Client: The target is a bacterial DNA methyltransferase: MAVIQLSPFSKKVIETILKIPKGKVATYKQIAELAGKPQGARGVSWILHSCSTTYKLPWHRVLNSQGRISFEVESRNYREQKKKLEKEGVEFSADGKLDLLKFQWSKRPAKSKSQASKPKMFS

The starting antibody Fv, numbered sequentially along each chain, is: VH: QVQLVQSGAEVKKPGSSVKVSCKASGYTFTDYGMNWVRQAPGQGLEYLGIIPPEVVLINYNEKFKGRVTITADKSTSTAYMELSSLRSEDTAVYYCARADLDRRGGSLSMDVWGQGTMVTVSS VL: DVVMTQSPLSLPVTLGQPASISCRSSQSLHSGWSSTFVYWFQQRPGQSPRRLIYQNSKLSSGVPDRFSGSGSGTDFTLKISRVEAEDVGVYYCMQELNGLATFGQGTKLEIK

A model of the two together, with the target as the first chain:
Amino acid sequence: MAVIQLSPFSKKVIETILKIPKGKVATYKQIAELAGKPQGARGVSWILHSCSTTYKLPWHRVLNSQGRISFEVESRNYREQKKKLEKEGVEFSADGKLDLLKFQWSKRPAKSKSQASKPKMFS
Amino acid sequence: QVQLVQSGAEVKKPGSSVKVSCKASGYTFTDYGMNWVRQAPGQGLEYLGIIPPEVVLINYNEKFKGRVTITADKSTSTAYMELSSLRSEDTAVYYCARADLDRRGGSLSMDVWGQGTMVTVSS
Amino acid sequence: DVVMTQSPLSLPVTLGQPASISCRSSQSLHSGWSSTFVYWFQQRPGQSPRRLIYQNSKLSSGVPDRFSGSGSGTDFTLKISRVEAEDVGVYYCMQELNGLATFGQGTKLEIK
């Protein structure tokens, strides 16, 4: 059995992933930003790899910034993730991409006062 | 070109600690994690744990709970494994092995191995 | 913990003949994100392990194509189509479910 030491960042990542709504997705970068480390996207991947079963994470709702599943196409993990998302109403194009404008969870990092005057691109 | 060069052999008394280093070269150290594996004389391979890049969590084999500490120093591109409360059964060759964290969301990979560090624990 | 059981533990082979090593996991290696793949490593006498196969069946760079990996569920196989003298060593399967690697016991391949 693995013994997992969780940093404050890792705890926040787990909490953030648990909050992703059914039928929505979040990117690794978005989760890292929400957890307070904008450059921590690879850490999110490790948390999913190590912690998904223990914390019952909705791992299928996490994908890359291109709107693609990160597992190799046609792998068992790829097919399972795609099937789970489709059951939740998420739609993929023929080339395996989803529309992040439609399906990405709208939760954003807290704004600074200097950023409040500018519109921000989704994701 | 990618190399993992480990510290030299150690002879230790029971109850003491050992810290093995693994210096990486030929790649961007912070893009990869580091696994630790040991092999007692004439025995098979036994997994100790991993430190991913960006030190967001550390996975340890429960067998070593409380005795294994895995760390990394980005400034020297060096990973470390420390084993405390040494016993004679901890006599082994200790290996580091690189973990690849590319677009599939993390894997132990073990594509490149260090040369090994013999740790002998004798009373 | 996932136990990986290799068979045989000792494998004497005549040069030029095929060899096959099996590895069985104590449970399915598929569990959501933590679904994992089997790796195969070769350890020549006196050397560090070398990865041969990853993701059940993919050859690592520099590994001859006489090595192949296959399997699914709980049963996995490494095959060598024609054994050469340089293939002497110990072969290990490995899995990584939930971020914890476990290795098989090893199969010692020898030339008869």
């Amino acid at each position: 059995m693995a013994v997992i030491q969780l940093s404050p960042f890792s705890k926040k990542v787990i909490e953030t992933i648990l909050k992703i709504p059914k039928g929505k997705v979040a990117t690794y970068k978005q989760i890292a930003e929400l957890a307070g480390k904008p450059q921590g996207a690879r850490g999110v991947s490790w948390i999913l790899h190590s912690c998904s079963t223990t914390y019952k994470l909705p791992w299928h709702r996490v994908l890359n910034s291109q709107g693609r599943i990160s597992f190799e196409v046609e792998s068992r993990n790829y097919r399972e993730q795609k099937k789970k998302l489709e059951k939740e109403g998420v739609e993929f194009s023929a080339d395996g991409k989803l529309d992040l404008l439609k399906f990405q969870w709208s939760k954003r990092p807290a704004k600074s006062k200097s950023q409040a005057s500018k519109p921000k691109m989704f994701s | 070109q990618v190399q993992l060069v480990q510290s030299g052999a150690e002879v230790k008394k029971p109850g003491s600690s050992v810290k093995v280093s693994c210096k990486a070269s030929g790649y961007t150290f912070t893009d990869y994690g580091m696994n630790w594996v040991r092999q007692a004389p004439g025995q098979g391979l036994e997994y100790l744990g991993i430190i991913p890049p960006e030190v967001v969590l550390i996975n340890y084999n429960e067998k070593f709970k409380g005795r294994v500490t895995i760390t990394a120093d980005k400034s020297t591109s060096t990973a470390y494994m420390e084993l405390s409360s040494l016993r004679s059964e901890d006599t082994a060759v200790y290996y580091c092995a690189r973990a690849d964290l590319d677009r599939r969301g993390g894997s132990l990979s073990m594509d490149v191995w260090g040369q090994g560090t013999m740790v002998t624990v004798s009373s | 913990d996932v136990v990986m059981t290799q068979s045989p533990l000792s494998l004497p082979v005549t040069l030029g003949q095929p060899a096959s090593i099996s590895c069985r996991s104590s449970q399915s290696l598929h569990s959501g994100w933590s679904s994992t793949f089997v790796y195969w490593f070769q350890q020549r006498p006196g050397q560090s392990p070398r990865r041969l196969i990853y993701q059940n069946s993919k050859l690592s760079s520099g590994v001859p194509d006489r090595f192949s990996g296959s399997g699914s569920g709980t049963d996995f196989t490494l095959k060598i189509s024609r054994v050469e003298a340089e293939d002497v060593g110990v072969y290990y399967c490995m899995q990584e479910l939930n971020g914890l690697a476990t290795f098989g016991q090893g199969t010692k391949l020898e030339i008869k």

Consultant: Every structure and outcome here is a computed prediction, with no binding measurements behind it.

Client: What happens to binding in the light chain (LC) W33→F variant?

Consultant: It is predicted to stay put. In CDR-L1, the tryptophan lies against target Y28, L48, H49, W59 and F71. Phenylalanine keeps all but Y28, so a smaller ring seems sufficient. The mutation is not carried forward.

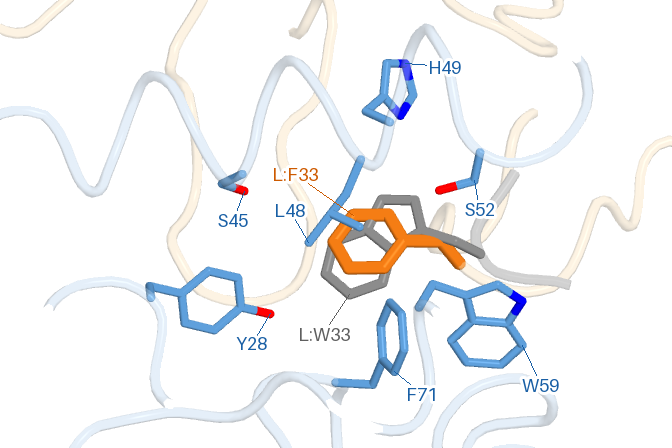
LC W33→F, old side chain gray and new orange, with target residues including Y28, W59 and F71 in blue. Only one of the repeated predictions is pictured each time, with dashes for its possible hydrogen bonds; a bond that most other predictions lack is treated as absent in the text.

Client: Tag the variant combining heavy chain (HC) G105→S and LC S35→P: better, worse or tie.

Consultant: A predicted tie, and neither is kept. HC G105 in CDR-H3 only grazes target S45 and H49, and serine finds no lasting contact. In CDR-L1, proline trades a faint touch on target N77 for packing against F71.

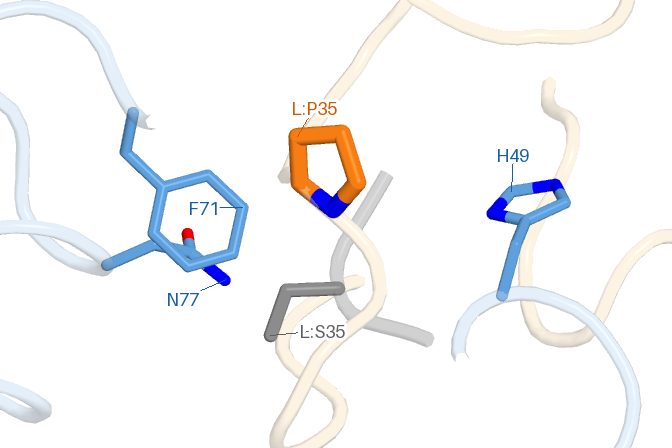
LC S35→P near target H49, F71 and N77, with the old binder overlaid on the new pose.

Client: Tell me whether HC L108→I with LC L100→R gains or loses affinity.

Consultant: It gains predicted affinity and becomes the best design so far. HC 108 rests on target W46 either way, while LC 100 in CDR-L3 keeps target A2 and lets go of M1. Elsewhere, LC S31 gains a hydrogen bond to target T53, and LC E96 meets target H49. Neither mutation can be credited alone.

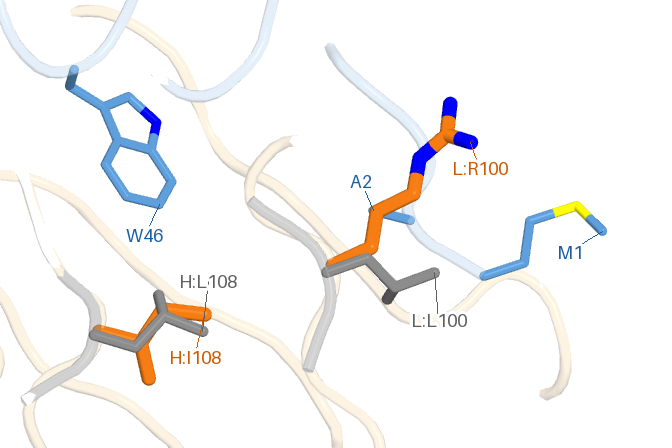
LC L100→R and HC L108→I with target M1, A2 and W46.

Client: With LC W33→T added, is binding tightened or loosened?

Consultant: Seemingly neither, in the prediction, so tryptophan stays. Of the ring's partners, threonine retains only target L48 and W59. Two hydrogen bonds vanish elsewhere, but the LC S31 and S34 backbones now bond to target N77, which may compensate.

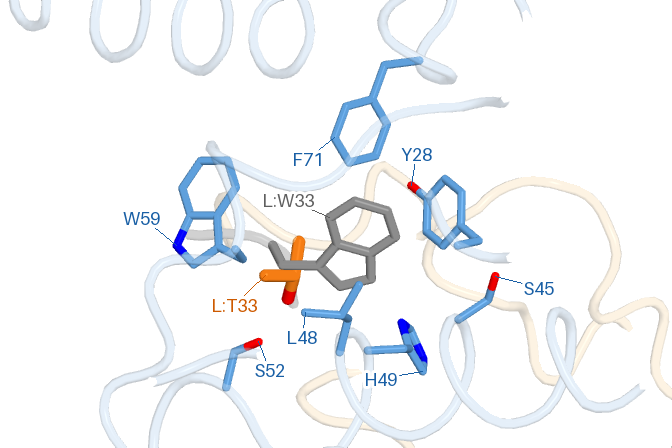
LC W33→T with target Y28, L48, H49, W59 and F71.

Client: Say we put HC G105→Q into the binder. Gain, loss or no real change?

Consultant: No real change is expected. Glycine just brushes target H49, whereas glutamine reaches F71, and LC D1 loses its packing with target M1. The longer side chain brings no evident benefit, so glycine stays.

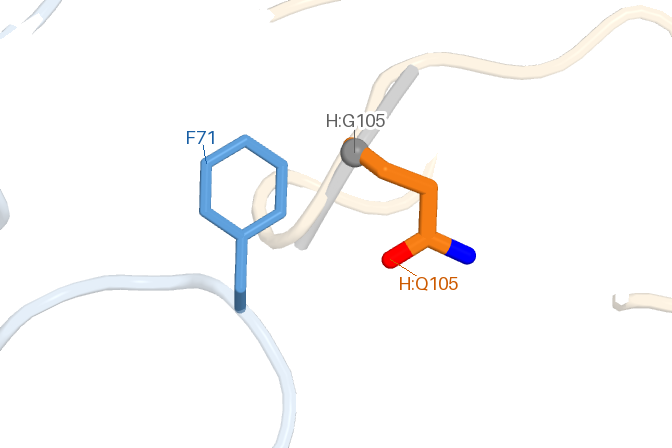
HC G105→Q with target F71.

Client: What happens to binding with HC V56→N?

Consultant: It is predicted to go up, making this the best design so far. The local contacts don't explain why: this CDR-H2 position loses a backbone hydrogen bond to target S7, and asparagine only skims Q5 and S7. The benefit may be indirect, since the HC D31 backbone now bonds to target R42, HC L57 meets target S50 and HC Y60 packs against target V3.

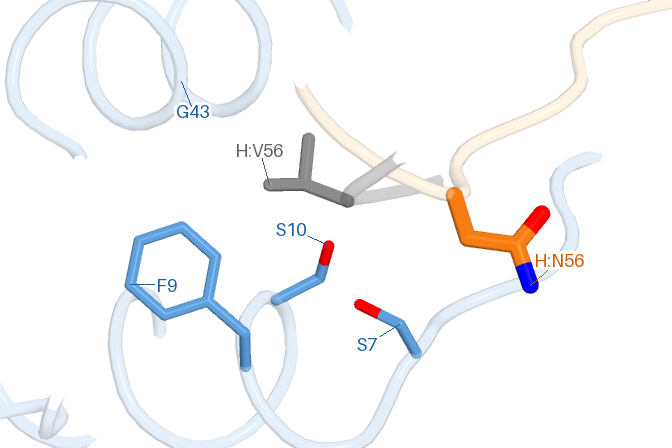
HC V56→N with target S7, F9, S10 and G43.

Client: Better, worse or tie for LC S31→Y with LC R100→L?

Consultant: Worse, as modelled, so both are dropped. Tyrosine exchanges the serine's hydrogen bond to target T53 for packing against R76. Leucine touches target M1 and A2, as arginine does in the best design so far. The lost bond may matter, but this step doesn't separate the two mutations.

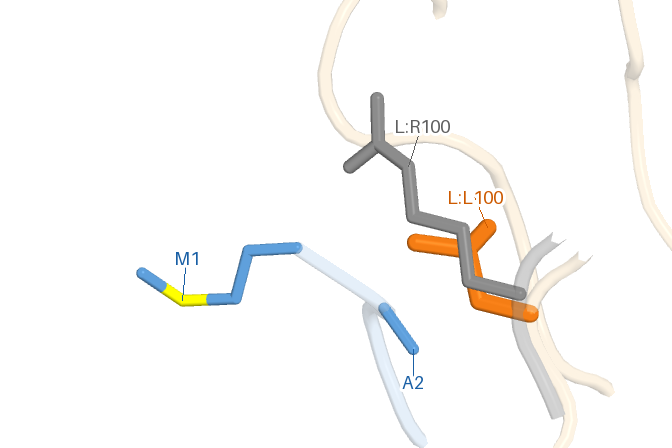
LC R100→L with target M1 and A2.

Client: Does HC S107→R with LC E96→D gain or lose affinity?

Consultant: It loses predicted affinity and is set aside. The small HC S107 sits against target W46 and H49 and hydrogen bonds to H49; arginine keeps only the H49 packing. LC E96 also bonds to that histidine, while the shorter aspartate does so through its backbone. Together they may disturb a close polar fit.

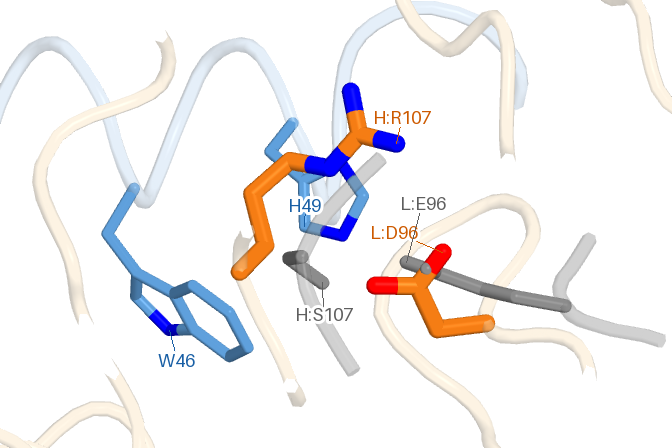
HC S107→R and LC E96→D with target W46 and H49.

Client: With LC G32→N, is binding tightened or loosened?

Consultant: Loosened, by the look of the prediction, so glycine stays. It lies lightly beside target W59, N77 and E80. Asparagine presses against W59, but among other shifts HC L57 loses target I47 and S50, and HC L101 loses target H49. A side chain here may nudge the whole binder.

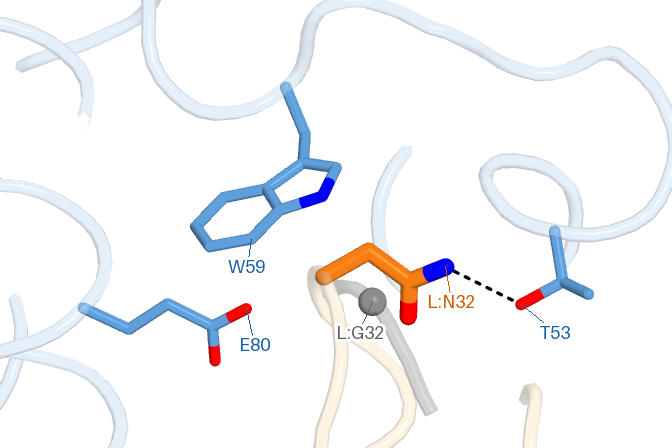
LC G32→N with target T53, W59 and E80.

Client: Say we introduce HC R104→L and LC G32→A. Gain, loss or no real change?

Consultant: A computed loss, and neither is kept. HC R104 lies against the acidic target E72, while leucine gives up the charge and touches S70. Alanine meets target W59, as asparagine does in the previous step. Either mutation could be responsible.

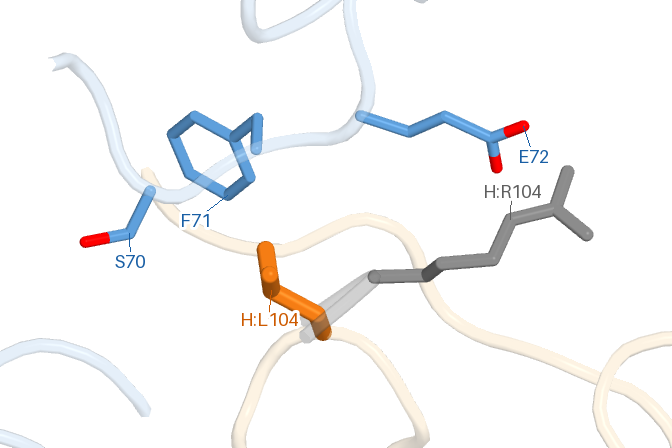
HC R104→L near target S70, F71 and E72, with the old binder overlaid on the new pose.

Client: What happens to binding in the HC P52→I variant?

Consultant: It is predicted to rise sharply, giving a new best design so far. Both residues contact target W46 from CDR-H2, but isoleucine may fit the ring better or let the loop settle differently. The HC V55 backbone gains a hydrogen bond to target S10, HC R103 bonds to the target S70 backbone, and HC R104 reaches target S75.

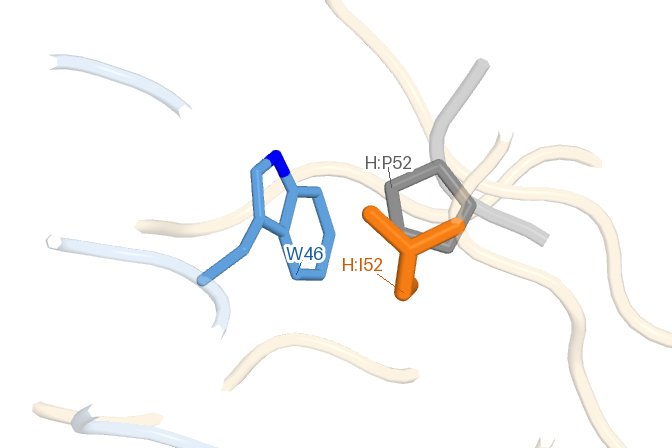
HC P52→I with target W46.

Client: How would you tag HC I52→L: better, worse or tie?

Consultant: Far worse in the prediction, so isoleucine stays. Leucine still touches target W46, but HC D100 loses its salt bridge to target R42, which pairs with HC D31 instead, and HC R103 loses its bond to target S70. These side chains are similarly hydrophobic, so shape probably matters, with isoleucine branching closer to the backbone.

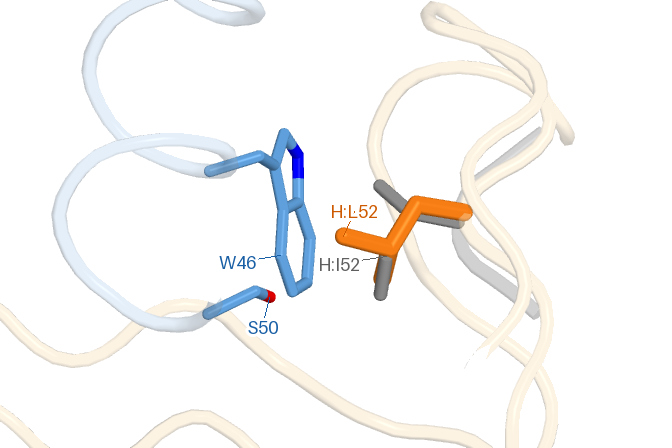
HC I52→L with target W46 and S50.

Client: Tell me whether HC L101→F with LC W33→N gains or loses affinity.

Consultant: It loses modelled affinity, and both are dropped. In CDR-H3, phenylalanine keeps target S45, W46 and H49 but not F122. Asparagine replaces tryptophan's broad, largely aromatic contacts with a hydrogen bond to the target L48 backbone and packing against S52 and W59. Reduced hydrophobic contact is a plausible cause, though threonine's tie at LC 33 cautions against blaming that position alone.

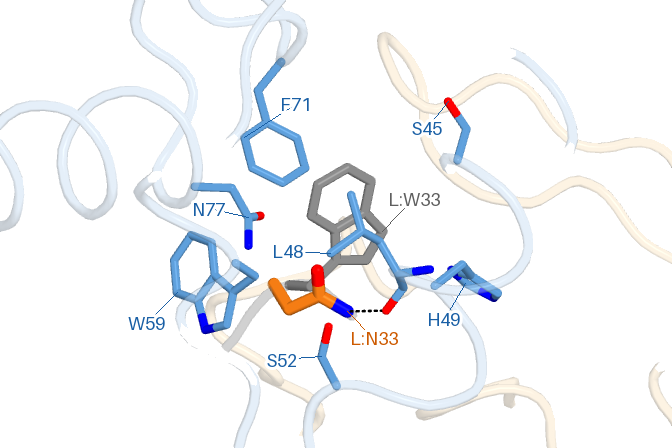
LC W33→N with target L48, H49, S52, W59 and F71.

Client: Do HC V55→T and HC L57→F together tighten or loosen binding?

Consultant: They are predicted to loosen it greatly and are not kept. HC V55 nestles against target F9, G43 and I47. Threonine, similar in shape but polar, holds only F9 of these and loses the backbone bond to S10. At HC 57, phenylalanine keeps target I4, L6 and I47 and swaps S50 for W46 and C51. Added polarity, added bulk or both may suit this hydrophobic patch poorly.

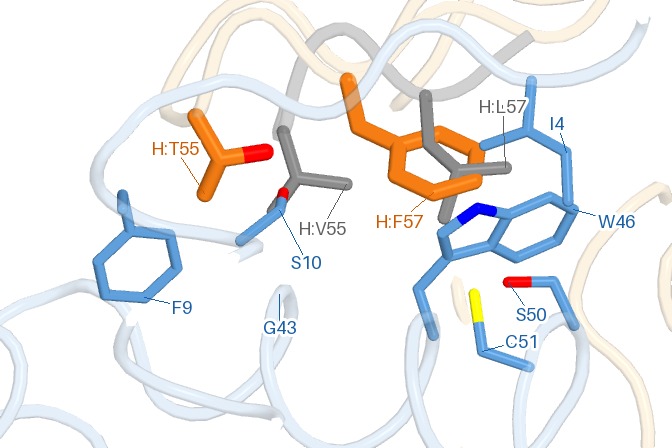
HC V55→T and HC L57→F with target I4, F9, S10, G43, W46 and C51.

Client: Suppose we make HC R103→S and HC G105→A. Gain, loss or no real change?

Consultant: A large predicted loss, so both are discarded. HC R103 hydrogen bonds to the backbone of target S70 and E72 and lies along F71, E72 and M121. Neither new residue holds a steady contact, and HC R104 loses its salt bridge to target E72. Earlier steps tolerate serine and glutamine at HC 105, so the missing arginine is the likelier cause, though it isn't isolated.

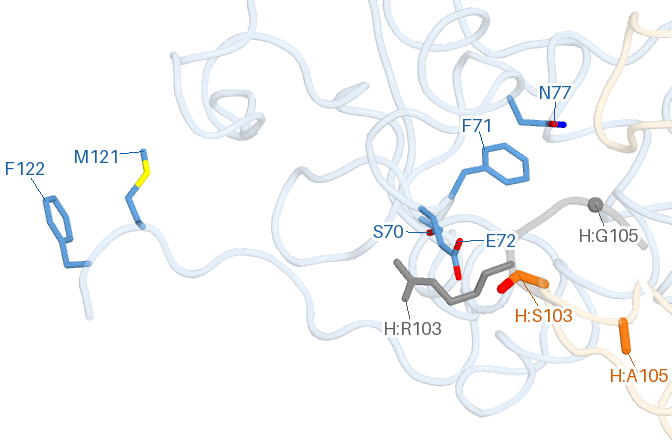
HC R103→S and HC G105→A with target S70, F71, E72 and M121.

Client: What happens to binding with HC L101→Y and HC R104→S?

Consultant: It is expected to fall steeply, and neither is carried forward. Tyrosine leaves leucine's place among target S45, W46, H49 and F122 and contacts R42. Serine touches target F71 but cannot replace arginine's salt bridges to E72 and E74. Lost packing and lost charge pairing could both contribute.

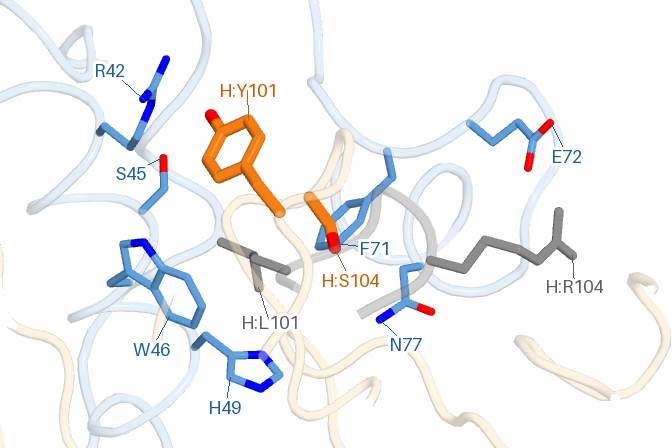
HC L101→Y and HC R104→S with target R42, W46, H49, F71 and E72.

Client: Tag LC S35→D: better, worse or tie.

Consultant: A computed tie, so serine stays. Its hydrogen bonds to target R76 and N77 give way to a salt bridge with R76, while LC S34 loses its bonds to target H49. The gains and losses may simply cancel.

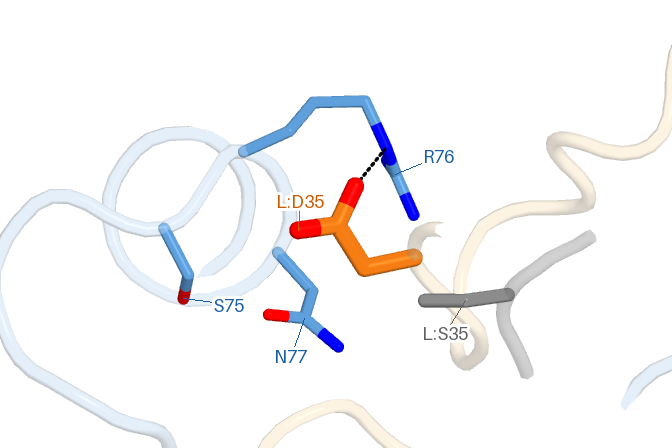
LC S35→D with target S75, R76 and N77.

Client: Which design comes out best overall?

Consultant: The one carrying HC P52→I, HC V56→N, HC L108→I and LC L100→R, which is predicted to bind far better than the start: VH: QVQLVQSGAEVKKPGSSVKVSCKASGYTFTDYGMNWVRQAPGQGLEYLGIIIPEVNLINYNEKFKGRVTITADKSTSTAYMELSSLRSEDTAVYYCARADLDRRGGSISMDVWGQGTMVTVSS VL: DVVMTQSPLSLPVTLGQPASISCRSSQSLHSGWSSTFVYWFQQRPGQSPRRLIYQNSKLSSGVPDRFSGSGSGTDFTLKISRVEAEDVGVYYCMQELNGRATFGQGTKLEIK

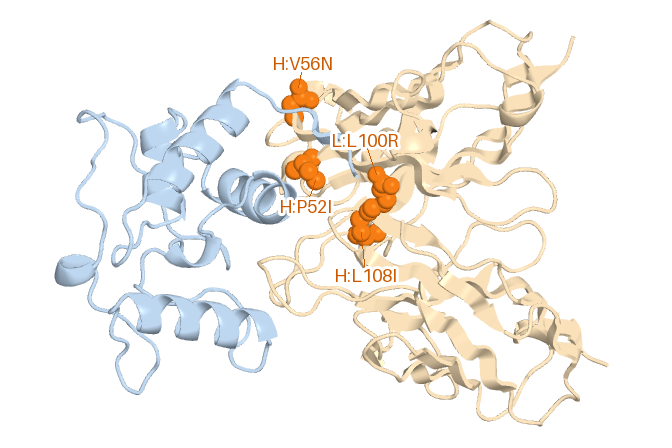
The final complex, target pale blue and binder pale orange, with side chains that differ from the start as orange spheres.

Client: What does this target want from a binder?

Consultant: The predictions favor closely fitting aliphatic side chains around the target helix bearing W46 and I47: HC I52, V55, L57 and L101. The evidence is clearest at HC 52, where isoleucine far outranks proline and leucine. Nearby, HC 56 does better as asparagine than valine despite little contact, and the HC I58 and Y60 backbones pair with the target strand at Q5 and V3.

Around that core, they favor HC R103 along target S70 to E72, HC R104 facing acidic target E72 and E74, HC D100 opposite target R42, and a small polar HC S107 beside target H49. LC W33 covers an aromatic patch, although phenylalanine and threonine tie with it in earlier steps. HC I108 and LC R100 are supported only as a pair.

They disfavor leucine at HC 52 and asparagine in place of LC G32. Less certainly, because the mutations come in pairs, they also disfavor aromatic rings at HC 57 or 101, a polar residue at HC 55, and removing either CDR-H3 arginine.